Nanobody design against an integron-associated effector binding protein domain-containing protein from Listeriaceae

Target sequence: MKNKDIFLISETRTNNFTDPDVAVKIGGLWGQAQKYQQEGANFYGIYADYESDYKGDYTVSVASSFCPFKEAKTISIPAQKYHAFPVEKDVFATWQEIWKTELDRSYLFDYEEYSADGSIQIYIGLNT

Starting nanobody, numbered sequentially like the target: EVQLVESGGGLVQAGGSLRLSCVASGIDLSEYSLAWYRQPPGNERDWVATIEFFATNYADSVKGRFTVSRDNAKNTLYLQMNSLEPEDTATYYCWDYYLDIWGQGTLVTVSS

Predicted complex (target, then binder):
């Protein structure tokens, strides 16, 4: 696998279990991304800088395949092994499935890819 | 206070079309993913469609016939229903999974 470069729009630090504002904070990142919608663009929800596992603090970022504005920072998607989860219903339900699945997760970098064709995949980083 | 209000339901003959609306207040729809569910008479709520920020998903039973869209300027979610069948008879609800908030529903009756 090789690294993939994408462009940061916005990000925040949060926790699924202890941050009462998690939904508003994540929604705000996606709300900011709406103004950069364009034909052929992919969008990314990124989960990284994990304090520990899925129960700890993490950084959530929203990014795009096109440069959204001058001086946008680049994020490199790490070249690691990933398990792909297709989103069939919604992203929240797919994360519920992931949390129930026995995986050797690396907790380095996980991402949702919102493809220009209208599909969504969630990629979970794995050890080795 | 966050509210979702559905409208546009009614009686329609099989093969017909309807467009449902879900008007949101107290939230900015550009920041949320929303879904349509339906509850056939005497049954549980079934998932119909979800609109994410940059993608949509449909239940197999409605693919190709139903289209979900949103108008962020009007803070409104739409469900365009074409080629309606009697099996589509249900109360239709919009739902926000982040806040777990449901609308009051709008009844669609499809007659043969």
């Amino acid at each position: 696998m090789k690294n993939k470069d994408i462009f940061l729009i916005s990000e925040t630090r949060t926790n699924n279990f202890t941050d009462p504002d998690v939904a508003v904070k994540i929604g705000g990142l996606w709300g900011q991304a709406q103004k950069y919608q364009q034909e052929g663009a992919n969008f990314y929800g990124i989960y990284a800088d994990y304090e520990s596992d899925y129960k700890g603090d993490y950084t959530v970022s929203v990014a795009s395949s096109f440069c959204p504005f001058k001086e946008a920072k680049t994020i490199s998607i790490p070249a690691q092994k990933y398990h792909a989860f297709p989103v069939e219903k919604d992203v929240f339900a797919t994360w519920q499935e992931i949390w129930k699945t026995e995986l050797d997760r690396s907790y380095l970098f996980d991402y949702e890819e919102y493809s220009a064709d209208g599909s969504i995949q969630i990629y979970i980083g794995l050890n080795t | 206070e966050v509210q979702l209000v559905e409208s546009g339901g009614g009686l329609v003959q099989a093969g017909g079309s309807l467009r449902l609306s879900c008007v949101a207040s107290g939230i900015d729809l550009s920041e949320y993913s929303l879904a349509w569910y339906r509850q056939p008479p005497g049954n549980e709520r079934d998932w119909v469609a979800t609109i994410e920020f940059f993608a949509t998903n449909y239940a197999d039973s409605v693919k190709g016939r139903f289209t979900v869209s949103r108008d962020n300027a009007k803070n409104t979610l739409y469900l365009q229903m074409n080629s309606l069948e009697p099996e589509d008879t249900a109360t239709y609800y919009c739902w926000d999974y982040y806040l777990d908030i449901w609308g009051q529903g709008t009844l669609v009756t499809v007659s043969s």

All structures and effects on binding were computed by a predictive model rather than measured.

The first mutant was T50P+F54Y, in CDR2. T50 had hydrogen-bonded to the target's K89 backbone and touched its D90, while F54 lay against target W30, A33, Q34, Q37 and F43. The pair was predicted to be severely damaging, and the starting design remained the reference. No reliable pose emerged. Proline lacks threonine's hydroxyl and constrains the backbone, a plausible but unisolated cause.

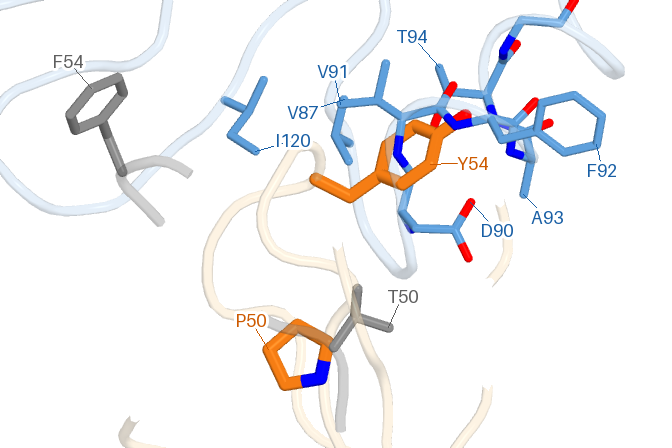
T50P+F54Y overlaid on the reference pose near target D90, V91 and I120, with old side chains gray, new ones orange and target residues blue. Dashes in these pictures mark polar contacts in a single prediction; the description keeps to bonds found in a majority of the models.

E52W replaced a glutamate that hydrogen-bonded to the target's V91 backbone and contacted its V91, I120 and similarly charged D90. The model predicted sharply impaired binding and could not place the nanobody confidently. The indole probably suited this polar site poorly.

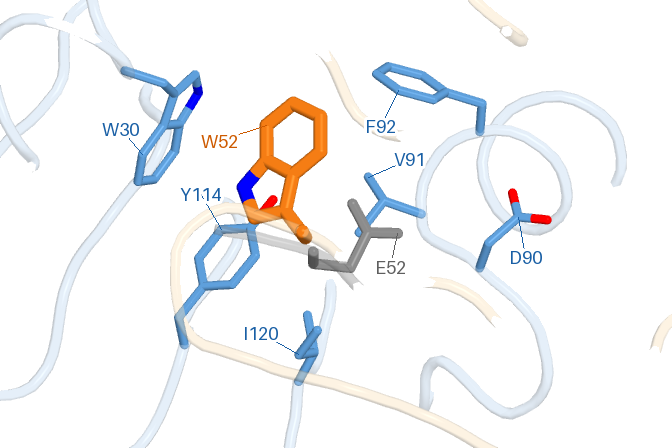
E52W with target D90, V91 and I120.

E52Q+T56K neutralized that glutamate and replaced a threonine that grazed target G118. This was computed to be unfavorable. Q52 kept the V91 bond and added one to target D90, but lost I120, and K56 found no stable partner. Binder T50 and A55 also lost contacts. Removing the apparent charge repulsion brought no net benefit in this pairing.

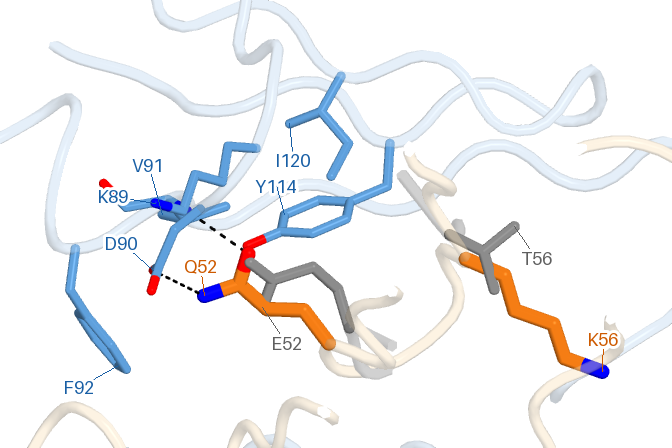
E52Q+T56K with target D90, V91 and I120.

E31V+F54G changed a CDR1 glutamate resting on target G27 and G28, and removed the ring lying across target W30, A33, Q34, Q37 and F43. The mutant was predicted to be advantageous and became the reference. Both new residues made only glancing contact, but binder F53 now reached target A33, Q34 and Q37. Glycine may have let the neighboring ring take over this surface, although neither edit was tested alone.

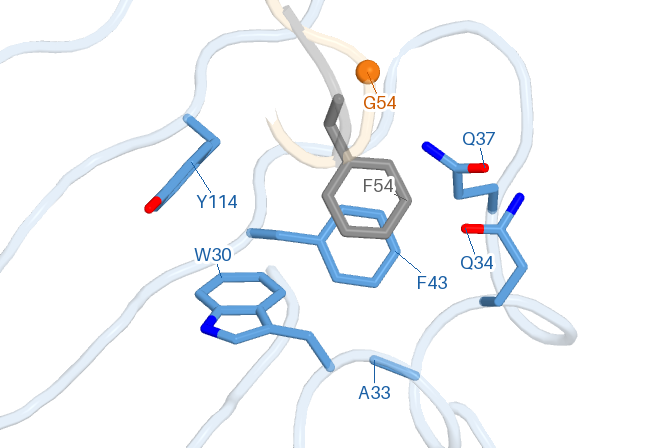
F54G with target W30, A33, Q34 and Q37.

In V31Y+F53H, the outgoing valine had brushed target G27 and G31, and the phenylalanine had covered target W30, A33, Q34, Q37, F43 and Y114. By the model, this mutant was less likely to bind. Y31 met target G27, W30 and G31, but H53 retained only W30 and Y114. The smaller, more polar ring presumably filled the patch less well.

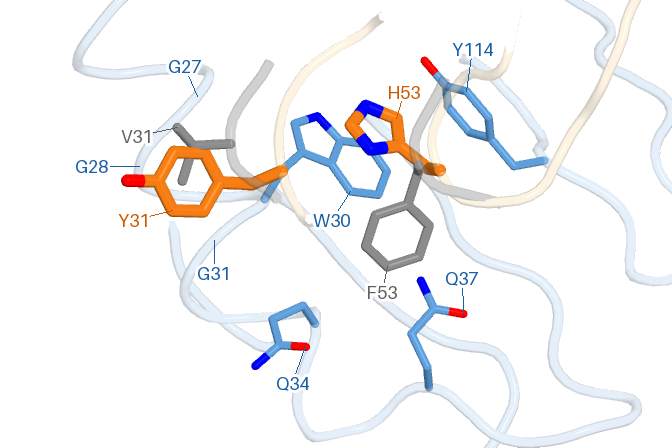
V31Y+F53H with target G27, W30, G31 and Q34.

A55G removed a methyl group seated against target G118 and I120. It was predicted to diminish binding greatly. G55 only skimmed G118, and although binder Y32 reached target G27, the lost nonpolar contact or the looseness of consecutive glycines probably mattered more.

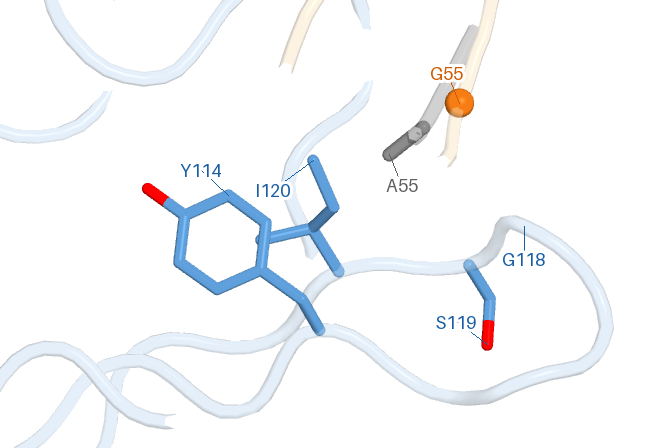
A55G with target G118 and I120.

T56P+Y97Q altered the threonine near target G118 and a CDR3 tyrosine lying on target F92. The computed effect was strongly unfavorable. Q97 still touched F92 and bonded to its backbone, but P56 had no lasting contact, binder N57 left target E88 and K89, and binder Y98 left target A23. Proline may have distorted CDR2, or the aromatic pairing may have been missed.

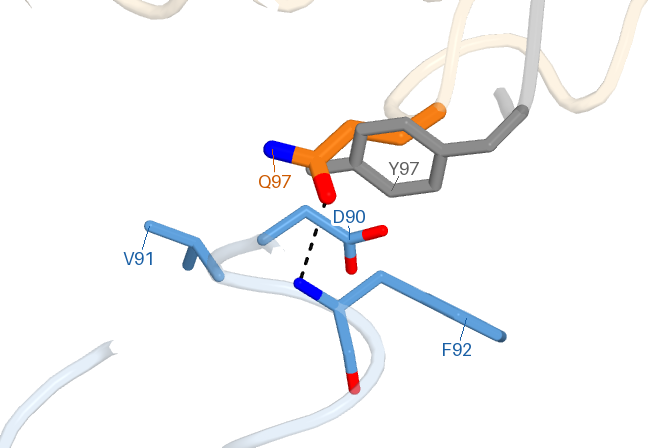
Y97Q with target D90, V91 and F92.

Y32F removed the hydroxyl from a CDR1 residue with no persistent target contact. This edit was predicted to improve binding and was carried into the reference. F32 settled against target W30 and Y114, taking over the latter from binder F53. New hydrogen bonds joined the F53 backbone to target Q37, and binder N57 to the target's V87 backbone. Without a hydroxyl to bury, the ring likely entered the aromatic patch more easily.

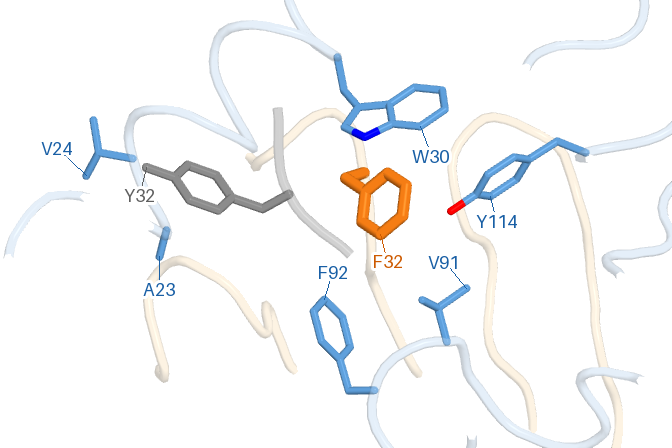
Y32F with target W30 and Y114.

F32Q+Y98D exchanged that ring and a tyrosine resting on target A23 for polar residues. The model rated the mutant far less likely to bind. Neither replacement held a contact, and the F53 bond to target Q37 disappeared, suggesting that one or both sites needed a hydrophobic surface.

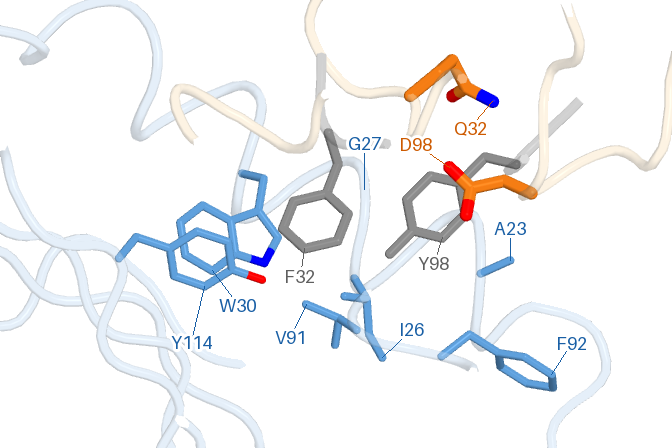
F32Q+Y98D with target A23, W30 and Y114.

T50K+F53V replaced the threonine bonded to the target's K89 backbone and the ring spanning target W30 through F43. Binding was predicted to be badly impaired, with no dependable pose. Lysine may have been repelled by K89, and valine was probably too short to replace the ring.

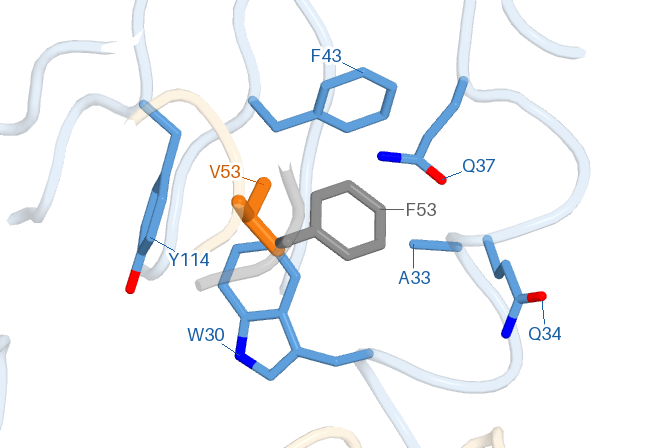
F53V overlaid on the reference pose, with target W30, Q34 and F43.

E52D+N57Q shortened the acid bonded to target V91 and lengthened an amide that bonded to target V87 and touched E88 and K89. The combination was predicted to be highly damaging. D52 kept the V91 bond but lost D90, Q57 lost the V87 bond, and binder F32 left target Y114. Side-chain length seemed important at one or both positions.

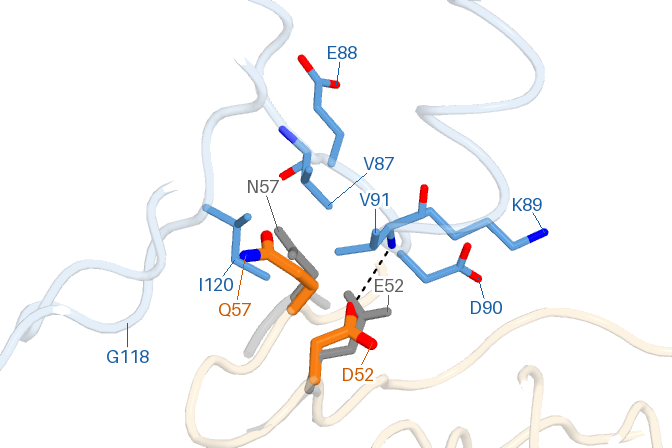
E52D+N57Q with target V87, D90 and V91.

G54L+N57Q paired the same amide edit with replacement of the glycine that skimmed target Q37 and G118. It was computed to be unfavorable. L54 reached target Q37 and F43, but the F53 bond to Q37 vanished and Q57 again missed V87. Added packing apparently did not repay the lost hydrogen bonds.

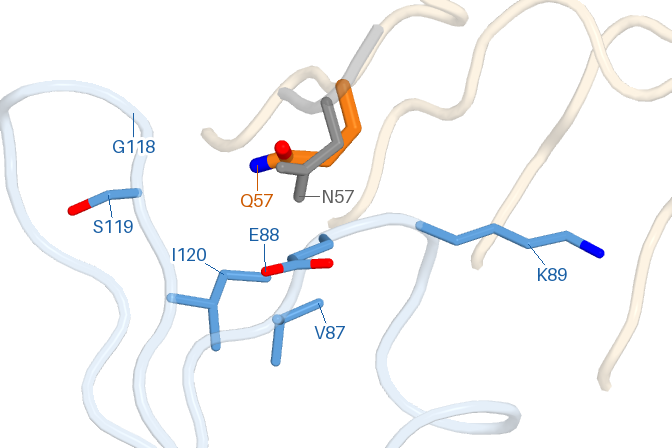
N57Q with target V87, E88 and K89.

E52I put a branched hydrocarbon in place of the glutamate beside target D90, V91 and I120. A steep decline in binding was predicted, and the pose was uncertain. Isoleucine offered no side-chain partner for the V91 backbone, which may explain the result.

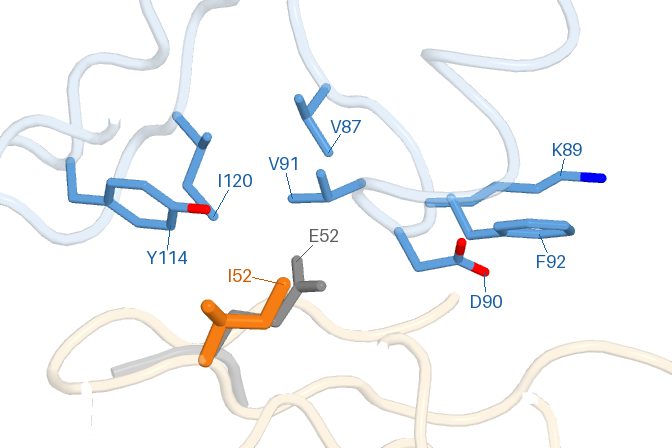
E52I with target D90, V91 and I120.

F53R introduced a charge where the ring had met target W30, A33, Q34, Q37 and F43. This was computed to be very unfavorable. R53 touched only target W30 and Y114, and binder F32 lost both, suggesting that arginine displaced it while leaving the original patch uncovered.

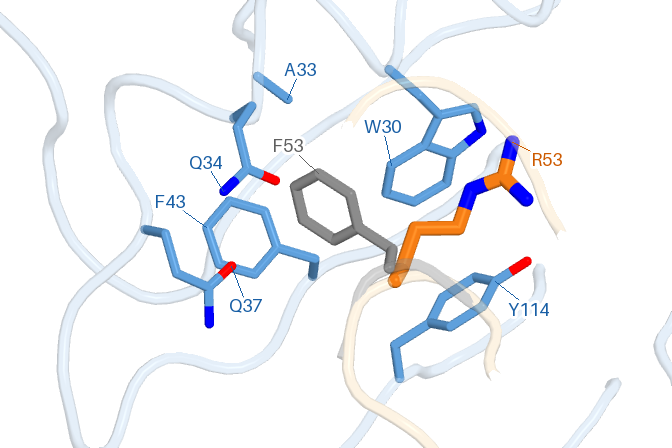
F53R with target W30, Q34 and Y114.

E52G deleted the side chain that contacted target D90, V91 and I120. The mutant was much less likely to bind, by the model, and had no credible pose. Excess bulk therefore seemed insufficient to explain the losses at this position.

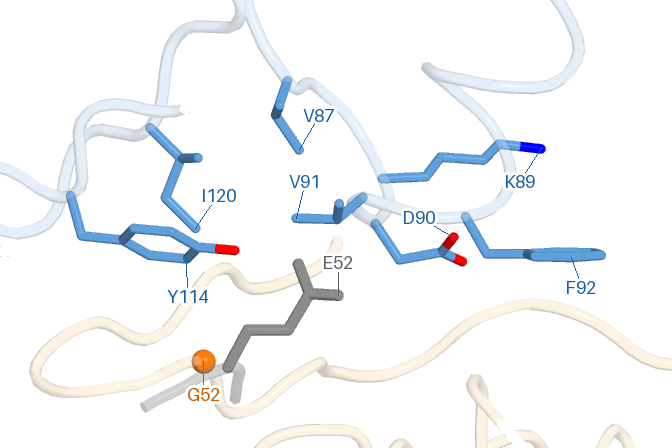
E52G with target D90, V91 and I120.

A55T+T56V changed the alanine against target G118 and I120 and the threonine whose backbone now bonded to that of G118. The pair was predicted to impair binding. T55 added target S119, but V56 lost contact, and the bonds from binder T50 and N57 to the target backbone disappeared. The edits may have shifted CDR2 out of alignment.

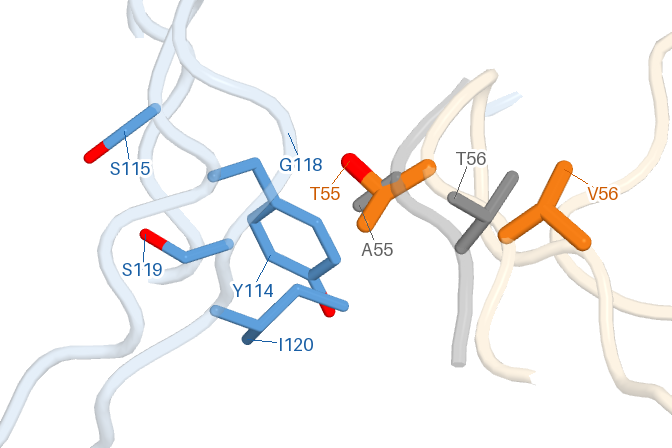
A55T+T56V with target G118, S119 and I120.

V31K+N57S replaced a valine by then resting on target W30, G31 and Q34, and the asparagine bonded to target V87. Predicted binding was heavily diminished. K31 made no steady contact, S57 kept only target K89, and binder T56 lost its G118 bond. Serine was probably too short, and lysine ill suited to an uncharged surface.

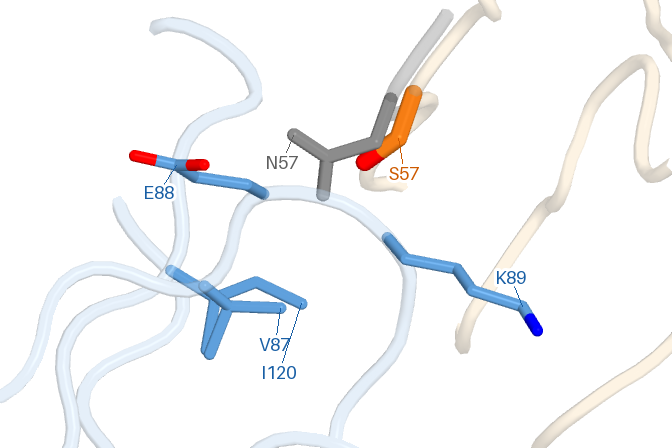
N57S with target V87, E88 and K89.

E52F substituted a phenyl ring for the glutamate bonded to the target's V91 backbone. It was predicted to be severely damaging, leaving no convincing pose. As with tryptophan, isoleucine and glycine, the missing polar tip was the likely cause.

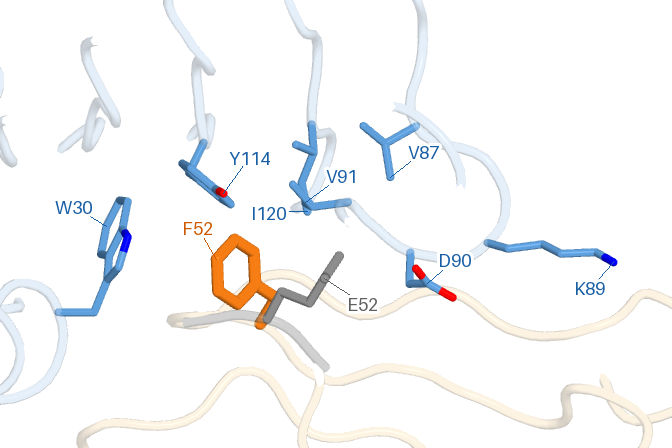
E52F with target D90, V91 and I120.

The best design was E31V+Y32F+F54G. It was predicted to bind far better than the starting nanobody, with moderate confidence in the modelled interface.

Final sequence: EVQLVESGGGLVQAGGSLRLSCVASGIDLSVFSLAWYRQPPGNERDWVATIEFGATNYADSVKGRFTVSRDNAKNTLYLQMNSLEPEDTATYYCWDYYLDIWGQGTLVTVSS

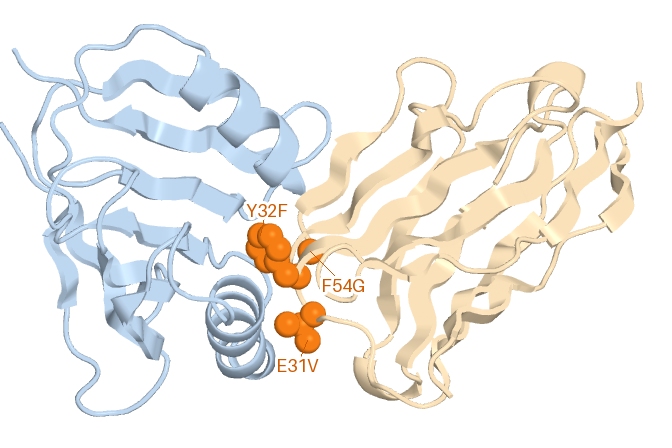
The final complex, with the target pale blue, the binder pale orange and the changed side chains as orange spheres.

The predictions favored phenylalanines at binder positions 32 and 53, the first against target W30 and Y114 and the second across W30, A33, Q34, Q37 and F43. Valine at 31, glycine at 54 and alanine at 55 accompanied them best. They also favored polar side chains of the right length to reach the target backbone: T50 to K89, N57 to V87 and especially E52 to V91, despite the nearby target D90. Binder T56 bonded to target G118, and the CDR3 tyrosines Y97 and Y98 covered target F92 and A23. Framework Y37 and W47 at target K89, and N72 at target Q34, contributed contacts but were never varied.

The predictions argued against replacing E52, placing a charge at 53 or trimming A55 to glycine. On the weaker evidence of paired edits, they also disfavored proline in CDR2, resizing N57 and exchanging the contacting aromatic rings at 32, 53, 97 and 98 for smaller or more polar side chains.